Editing a nanobody against a DUF370 protein

The starting design was a 121-residue nanobody that sat against its target, a DUF370 domain-containing protein from Bacillota, using all three binding loops (CDRs). The structures and binding effects described here may be plausible, but they were only predicted, never measured.

Target sequence: MYIHLGNEISVSDKCVTGIFDLENTTIGKATKEFLERAEREKRVVNVSYEMPKSFIVCNERGREVVYISQISVATLRKRANTLF

Starting nanobody: QVQLQESGGGVVGPGGSLRLACAFSGRISIISAMAWFRQTPGEERDFVAAITLLLGKTSYGDFVEGRFTITRDNAKNTVNLQMNFLKPEDTADYYCAAELVLRPGDRYDYWGQGTQVTVSS

This is the structural model for those sequences.
Amino acid sequence: MYIHLGNEISVSDKCVTGIFDLENTTIGKATKEFLERAEREKRVVNVSYEMPKSFIVCNERGREVVYISQISVATLRKRANTLF
Amino acid sequence: QVQLQESGGGVVGPGGSLRLACAFSGRISIISAMAWFRQTPGEERDFVAAITLLLGKTSYGDFVEGRFTITRDNAKNTVNLQMNFLKPEDTADYYCAAELVLRPGDRYDYWGQGTQVTVSS
């Protein structure tokens, strides 16, 4: 099953390892360092360049990919058809 | 497929300013960073500036010496290069380039057609 992340981009729910909030939480040091490392390593896919609401971590063929989405965490978790 | 289109080139006197723009379209989600390069006839392309598209981290070629600023405009899917205090040595074709996600190394796979900047007295 695929989870729609916006702008015709979808990911397999079997590849998702986490869905995280960017709009309603203070981003801590660990999360900031994680996103900085992911961007430096070219592992970030910007689904849209508008203000992000969530990021989705996937394991795609042994590589960690981080999707930045405009869709809320609540909506994405409902679409995932799985509990995290 | 990503398409890149530069604009804003022209002729200015020494000490003048120009603002270049690069519009990107197509499968833009595969872009991790945008960059500017320049080239004079008979030479290799020189790195001018780059900006990452999530965190907006910037880098510049040494010859820039604080005179140029790269910025991103999220609403327009563009990156801009503000060039101040232009010198005759800055005369070149300026190219926009896109770095793709999930590619090792500093490799740019998509290039624009270029825009000419001429600095003359």

Numbering runs sequentially along each chain, without an antibody scheme. CDR2 lay across the target's helical residues Glu36 and Glu39 and reached Val44 and Ile68 on its strands. CDR3 gathered around the target's loop residue Lys42, while the nanobody's Ile28, Leu53 and Asn74 met Tyr49 in another target loop. Each mutant was made from the best design so far, the parent, and compared with it.

The first edit was Arg103Trp in CDR3, where the arginine shared a backbone hydrogen bond with the target's Lys42. Predicted affinity fell, and the parent stayed. The tryptophan found no lasting contact with the target, suggesting that a bulky ring suited this spot less well than a flexible, charged chain.

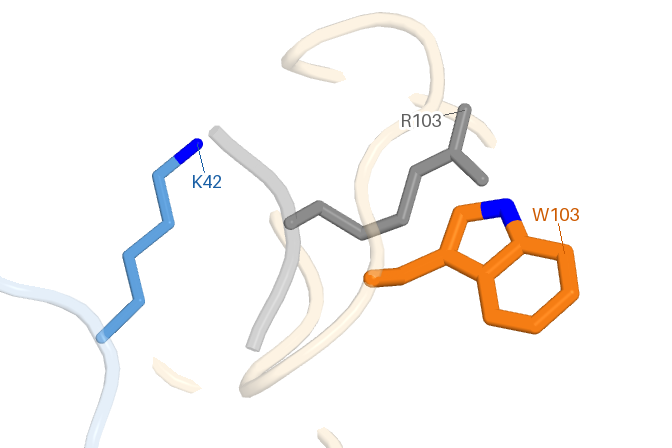
Arg103Trp beside the target's Lys42, with the old side chain in gray, the new one in orange and target residues in blue. In every panel, a dashed line is a polar contact in that particular model; the description keeps to bonds found in a majority of the models.

Arg103Lys replaced the same arginine, with its bond to the target's Lys42, by another positive residue. Predicted affinity was essentially unchanged, and arginine remained. The lysine only grazed Lys42, so losing that hydrogen bond was probably not the whole explanation for the tryptophan result.

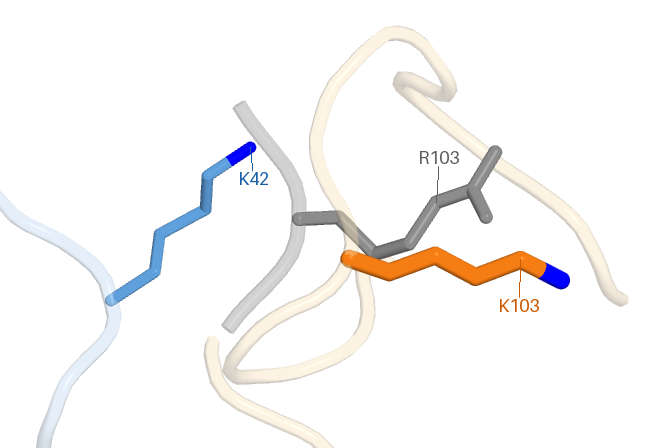
Arg103Lys with the target's Lys42.

In CDR1, Ser32Asn changed a serine that just brushed the target's Lys42. This mutant was predicted to bind better and became the parent. The asparagine rested against Lys42, and the nanobody's Ser29 gained a backbone-to-backbone hydrogen bond with the target's Asn46. The longer polar side chain may have closed a small gap and helped settle the loop.

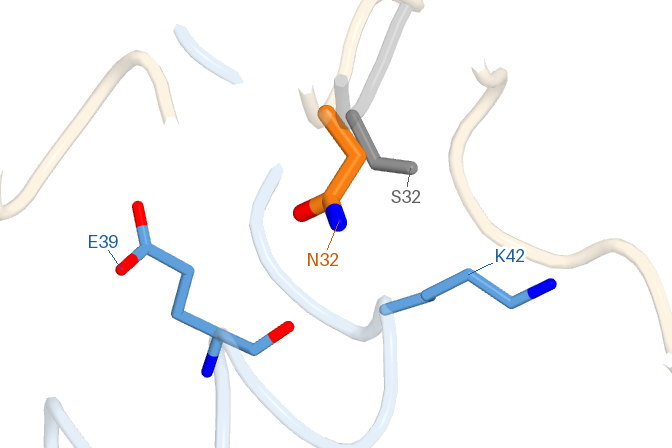
Ser32Asn with the target's Glu39 and Lys42.

Leu54Phe altered a CDR2 leucine that lay against the target's Leu35, Val44 and Ile68 and shared a backbone hydrogen bond with Glu39. Predicted affinity rose, and the edit was carried forward. Phenylalanine kept those contacts, although the bond between the nanobody's Ser29 and the target's Asn46 disappeared. Its broad ring probably covered this hydrophobic patch more fully.

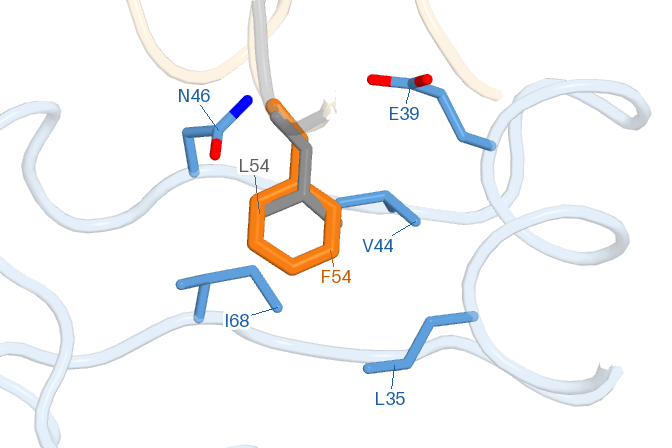
Leu54Phe among the target's Leu35, Glu39, Val44, Asn46 and Ile68.

Gly105Ser added a side chain to a CDR3 glycine that, in this parent, only skimmed the target's Lys42. The mutant was predicted to bind about as well, so glycine stayed. The serine had a backbone hydrogen bond with Lys42, and the nanobody's Asp106 formed a salt bridge with that lysine. Such bonds may gain little when water can satisfy the same groups.

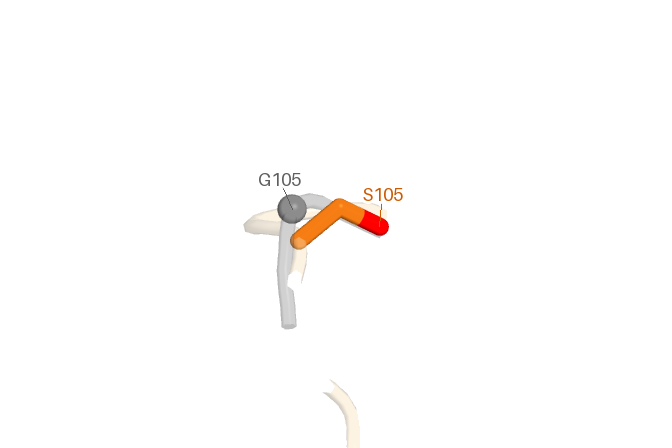
Gly105Ser in the nanobody, with no target residue close enough to be drawn.

Phe54Met exchanged the ring lying on the target's Leu35, Val44 and Ile68 for an unbranched hydrophobic chain. Predicted affinity fell sharply, and the parent was retained. Methionine touched the same residues, kept the backbone bond with the target's Glu39 and also leaned on that glutamate, so the contacts did not explain the drop. Perhaps the patch preferred the firmer shape of a ring or a branched chain.

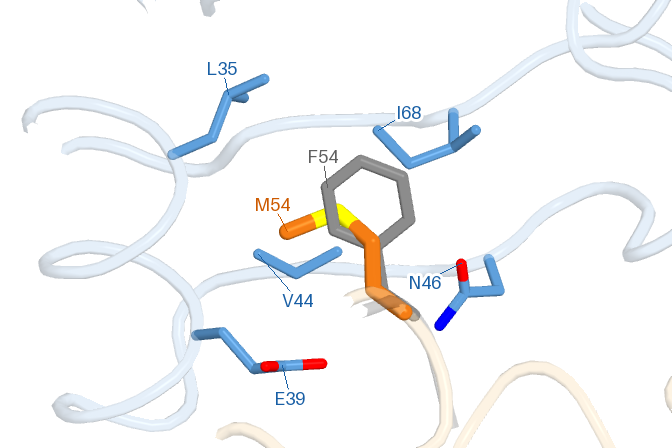
Phe54Met with the target's Leu35, Glu39, Val44, Asn46 and Ile68.

Phe54Gln put a polar amide in place of the ring on that same hydrophobic patch. The mutant was predicted to bind far worse and was dropped. It could not be placed reliably on the target, leaving no new contacts to interpret. Burying an amide among nonpolar side chains would likely cost it its hydrogen bonds to water without replacing them.

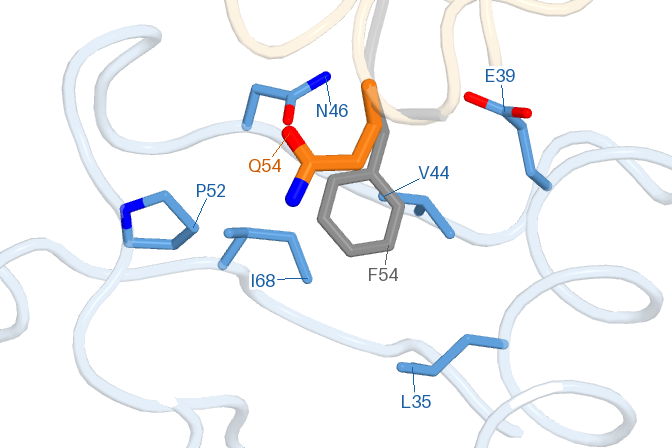
Phe54Gln laid onto the parent's pose, near the target's Leu35, Glu39, Val44, Asn46, Pro52 and Ile68.

Back in CDR1, Ser29Phe enlarged a serine that was in faint contact with the target's Ile9, Val45, Asn46 and Tyr49. There was no appreciable change in predicted affinity, and serine stayed. The ring did settle against Ile9 and Val45, but covering these strand residues apparently brought no net benefit.

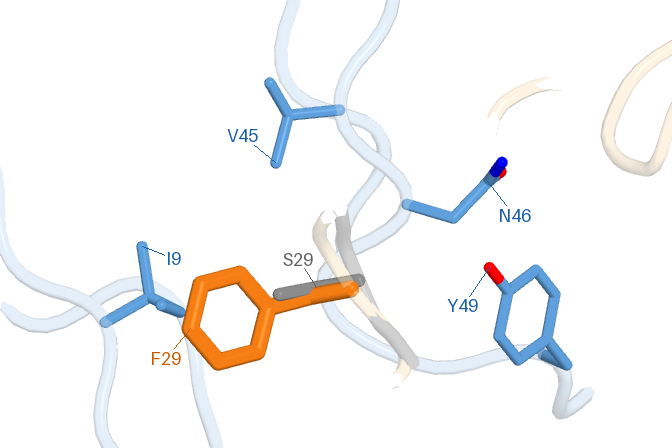
Ser29Phe with the target's Ile9, Val45, Asn46 and Tyr49.

Ser29Ala removed the hydroxyl from the same lightly touching serine. Predicted affinity held level, leaving the parent in place. Alanine brushed the same target residues as serine had. With small, large and polar side chains all faring alike, this position seemed to be a permissive one.

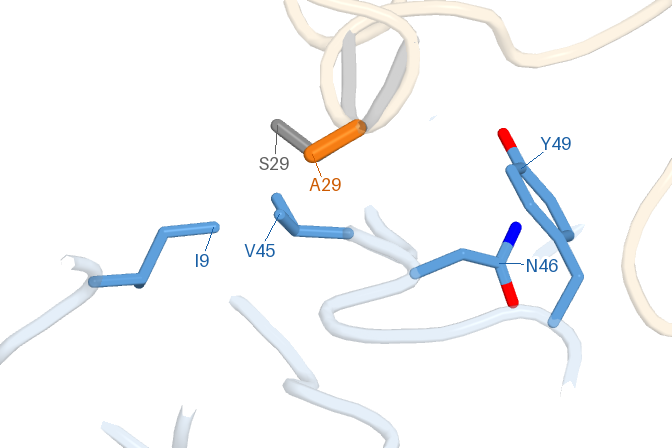
Ser29Ala with the target's Ile9, Val45, Asn46 and Tyr49.

Leu55Ile reshaped a CDR2 leucine that rested on the target's Glu36 and Glu39, with a backbone hydrogen bond to the latter. The mutant was predicted to bind worse and was set aside. Isoleucine kept these contacts and reached the target's Leu35, but the nanobody's Lys57 lost its contact and salt bridge with Glu36. Branching closer to the backbone may have shifted the loop.

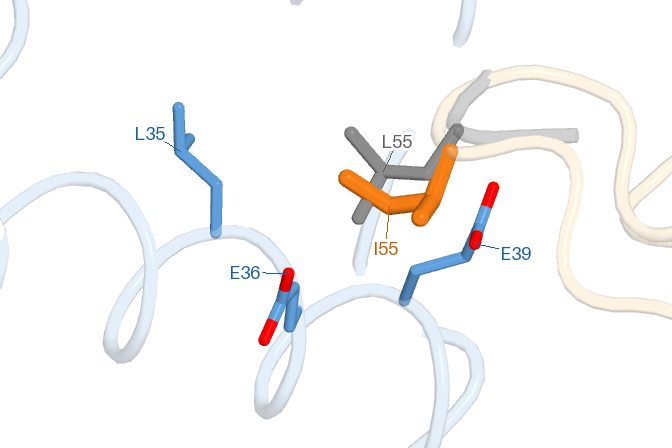
Leu55Ile against the target's Leu35, Glu36 and Glu39.

Leu55Tyr placed an aromatic ring where the leucine met those target glutamates. Predicted affinity declined, so leucine stayed. Tyrosine preserved the contacts and added one with the target's Leu35, which left the loss without an obvious cause. Taken with isoleucine, it suggested that leucine's particular shape mattered more than extra reach.

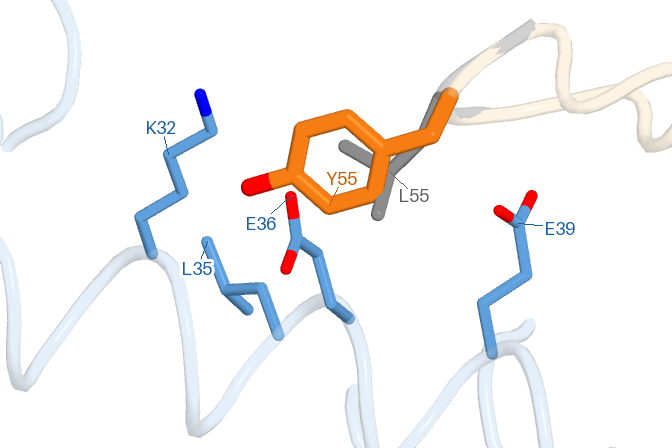
Leu55Tyr with the target's Lys32, Leu35, Glu36 and Glu39.

Leu53Met changed the CDR2 leucine that leaned on the target's Tyr49. Predicted affinity rose, making this mutant the parent. Methionine met the same tyrosine and gained no new partner. Sulfur often sits favorably against aromatic rings, and the flexible chain may have fitted this one more closely.

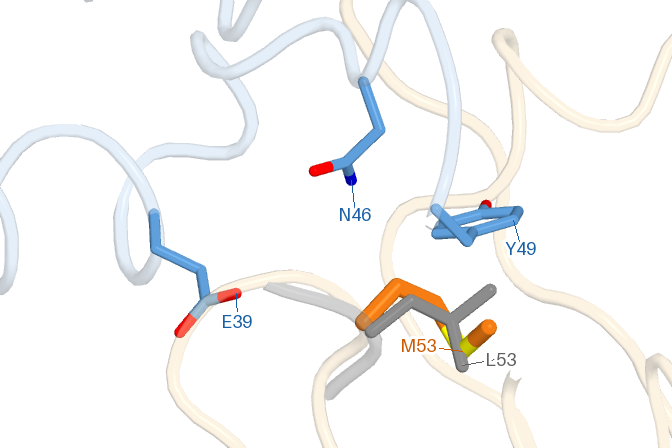
Leu53Met with the target's Glu39, Asn46 and Tyr49.

Thr52Gln lengthened a CDR2 threonine that both touched the target's Glu39 and hydrogen-bonded to it. The mutant was predicted to bind much worse and was discarded. Its position on the target was too uncertain to assign contacts. Glutamine can also donate hydrogen bonds, but it was probably too long for a space where threonine's short hydroxyl already reached the glutamate.

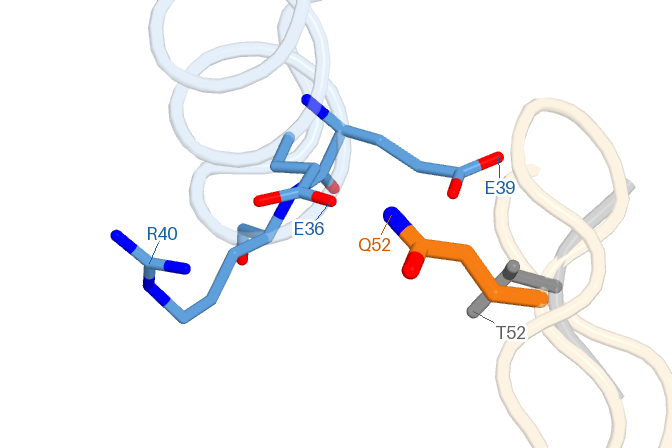
Thr52Gln laid onto the parent's pose, near the target's Glu36, Glu39 and Arg40.

Met53Gly removed the side chain resting on the target's Tyr49. Predicted affinity dropped steeply, and methionine was kept. Glycine made only glancing contact with the target's Glu39, Asn46 and Tyr49. The likely cost was lost hydrophobic cover for the tyrosine, perhaps along with a floppier loop.

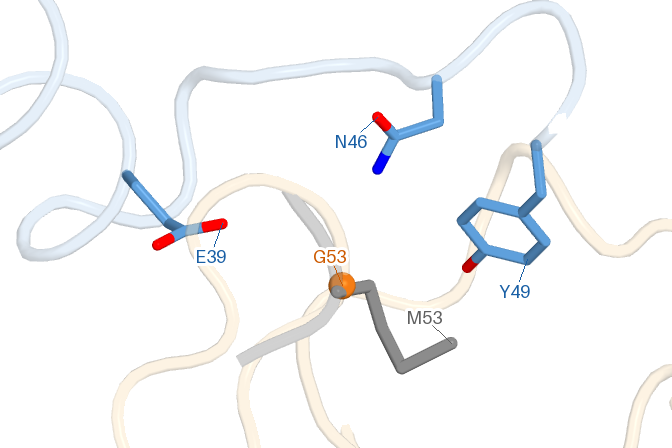
Met53Gly with the target's Glu39, Asn46 and Tyr49.

Ile28Tyr changed a CDR1 isoleucine that lay against the target's Tyr49 and shared a backbone hydrogen bond with it. This mutant was predicted to bind worse than the parent, which stayed. Both interactions survived, so the contacts offered no explanation. The larger, flat side chain may simply have fitted less neatly.

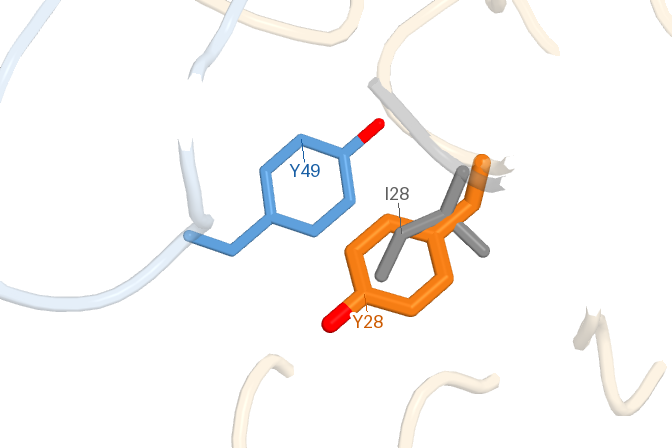
Ile28Tyr beside the target's Tyr49.

In CDR3, Pro104Trp replaced a proline that hardly reached the target's Lys42. Predicted affinity fell, and the edit was not kept. Tryptophan lay against the target's Val45 and the nanobody's Val101 met the target's Arg43, but the nanobody's Arg103 lost its backbone bond with Lys42. Proline restricts the backbone, and it may have been holding the loop in a useful shape.

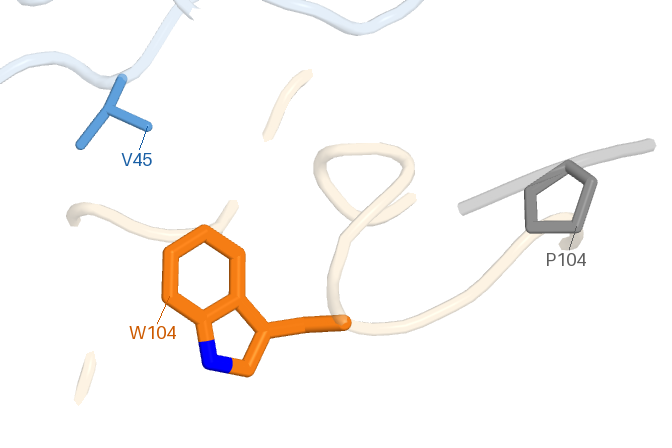
Pro104Trp with the target's Val45, the parent laid onto the mutant's pose.

Leu55Arg brought a positive charge to the position where leucine rested on the target's Glu36 and Glu39. The mutant was predicted to bind far worse, and the parent stood. No trustworthy arrangement of the complex emerged. Despite the nearby negative charges, the position seemed to need a compact nonpolar group, which could lie against the carbon stems of the glutamates.

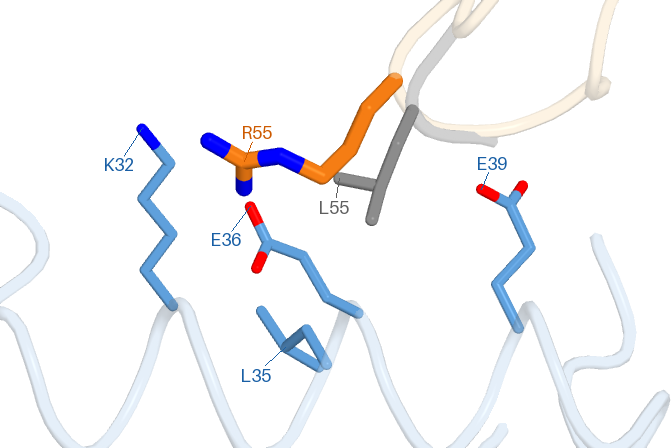
Leu55Arg laid onto the parent's pose, near the target's Lys32, Leu35, Glu36 and Glu39.

Phe54Gly stripped away the ring that covered the target's Leu35, Val44 and Ile68. There was a large fall in predicted affinity, so phenylalanine remained. The mutant had no dependable placement on the target. Glycine would leave the hydrophobic patch bare, which fits the idea that this side chain anchored the loop.

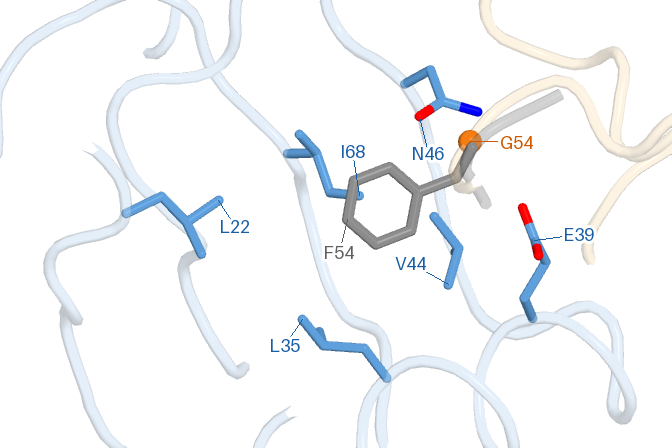
Phe54Gly with the target's Leu22, Leu35, Glu39, Val44, Asn46 and Ile68.

The best design overall carried Ser32Asn/Leu53Met/Leu54Phe. It was predicted to bind far better than the starting nanobody, and its interface was modelled with confidence.

Final nanobody: QVQLQESGGGVVGPGGSLRLACAFSGRISIINAMAWFRQTPGEERDFVAAITMFLGKTSYGDFVEGRFTITRDNAKNTVNLQMNFLKPEDTADYYCAAELVLRPGDRYDYWGQGTQVTVSS

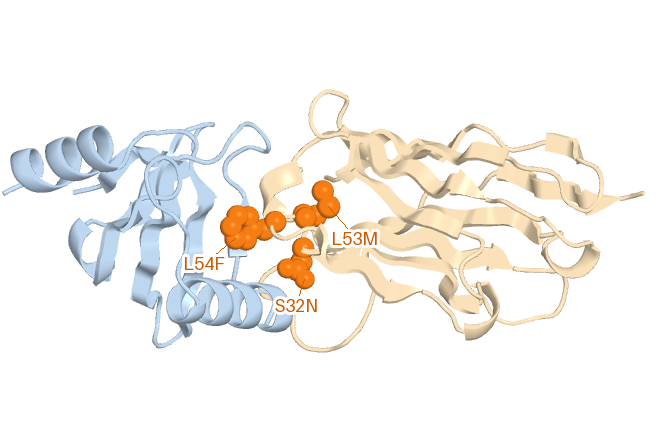
The final complex, with the target in pale blue, the nanobody in pale orange and the side chains that differ from the start as orange spheres.

Against this target, the predictions favored a closely fitted CDR2. The nanobody's position 54 did best with phenylalanine on the target's Leu35, Val44 and Ile68, and position 53 with methionine on Tyr49. Beside the target's Glu36 and Glu39, they favored the short hydrogen-bonding Thr52 and the nonpolar Leu55, with the nanobody's Lys57 supplying a salt bridge to Glu36. Outside CDR2, they preferred isoleucine at 28 against the target's Tyr49 and asparagine at 32 against its Lys42. CDR3 held that lysine largely through backbone hydrogen bonds, and did best with proline at 104 and arginine or lysine at 103. Positions 29 and 105 tolerated the edits tried.

The predictions argued against glycine at 53 or 54, methionine or glutamine at 54, glutamine at 52, and the larger rings tried at 28, 55, 103 and 104. Position 55 also disfavored isoleucine and especially arginine. Extra contacts or an opposite charge were not enough to raise predicted affinity, and the gains came from modest changes to side chains that already met the target.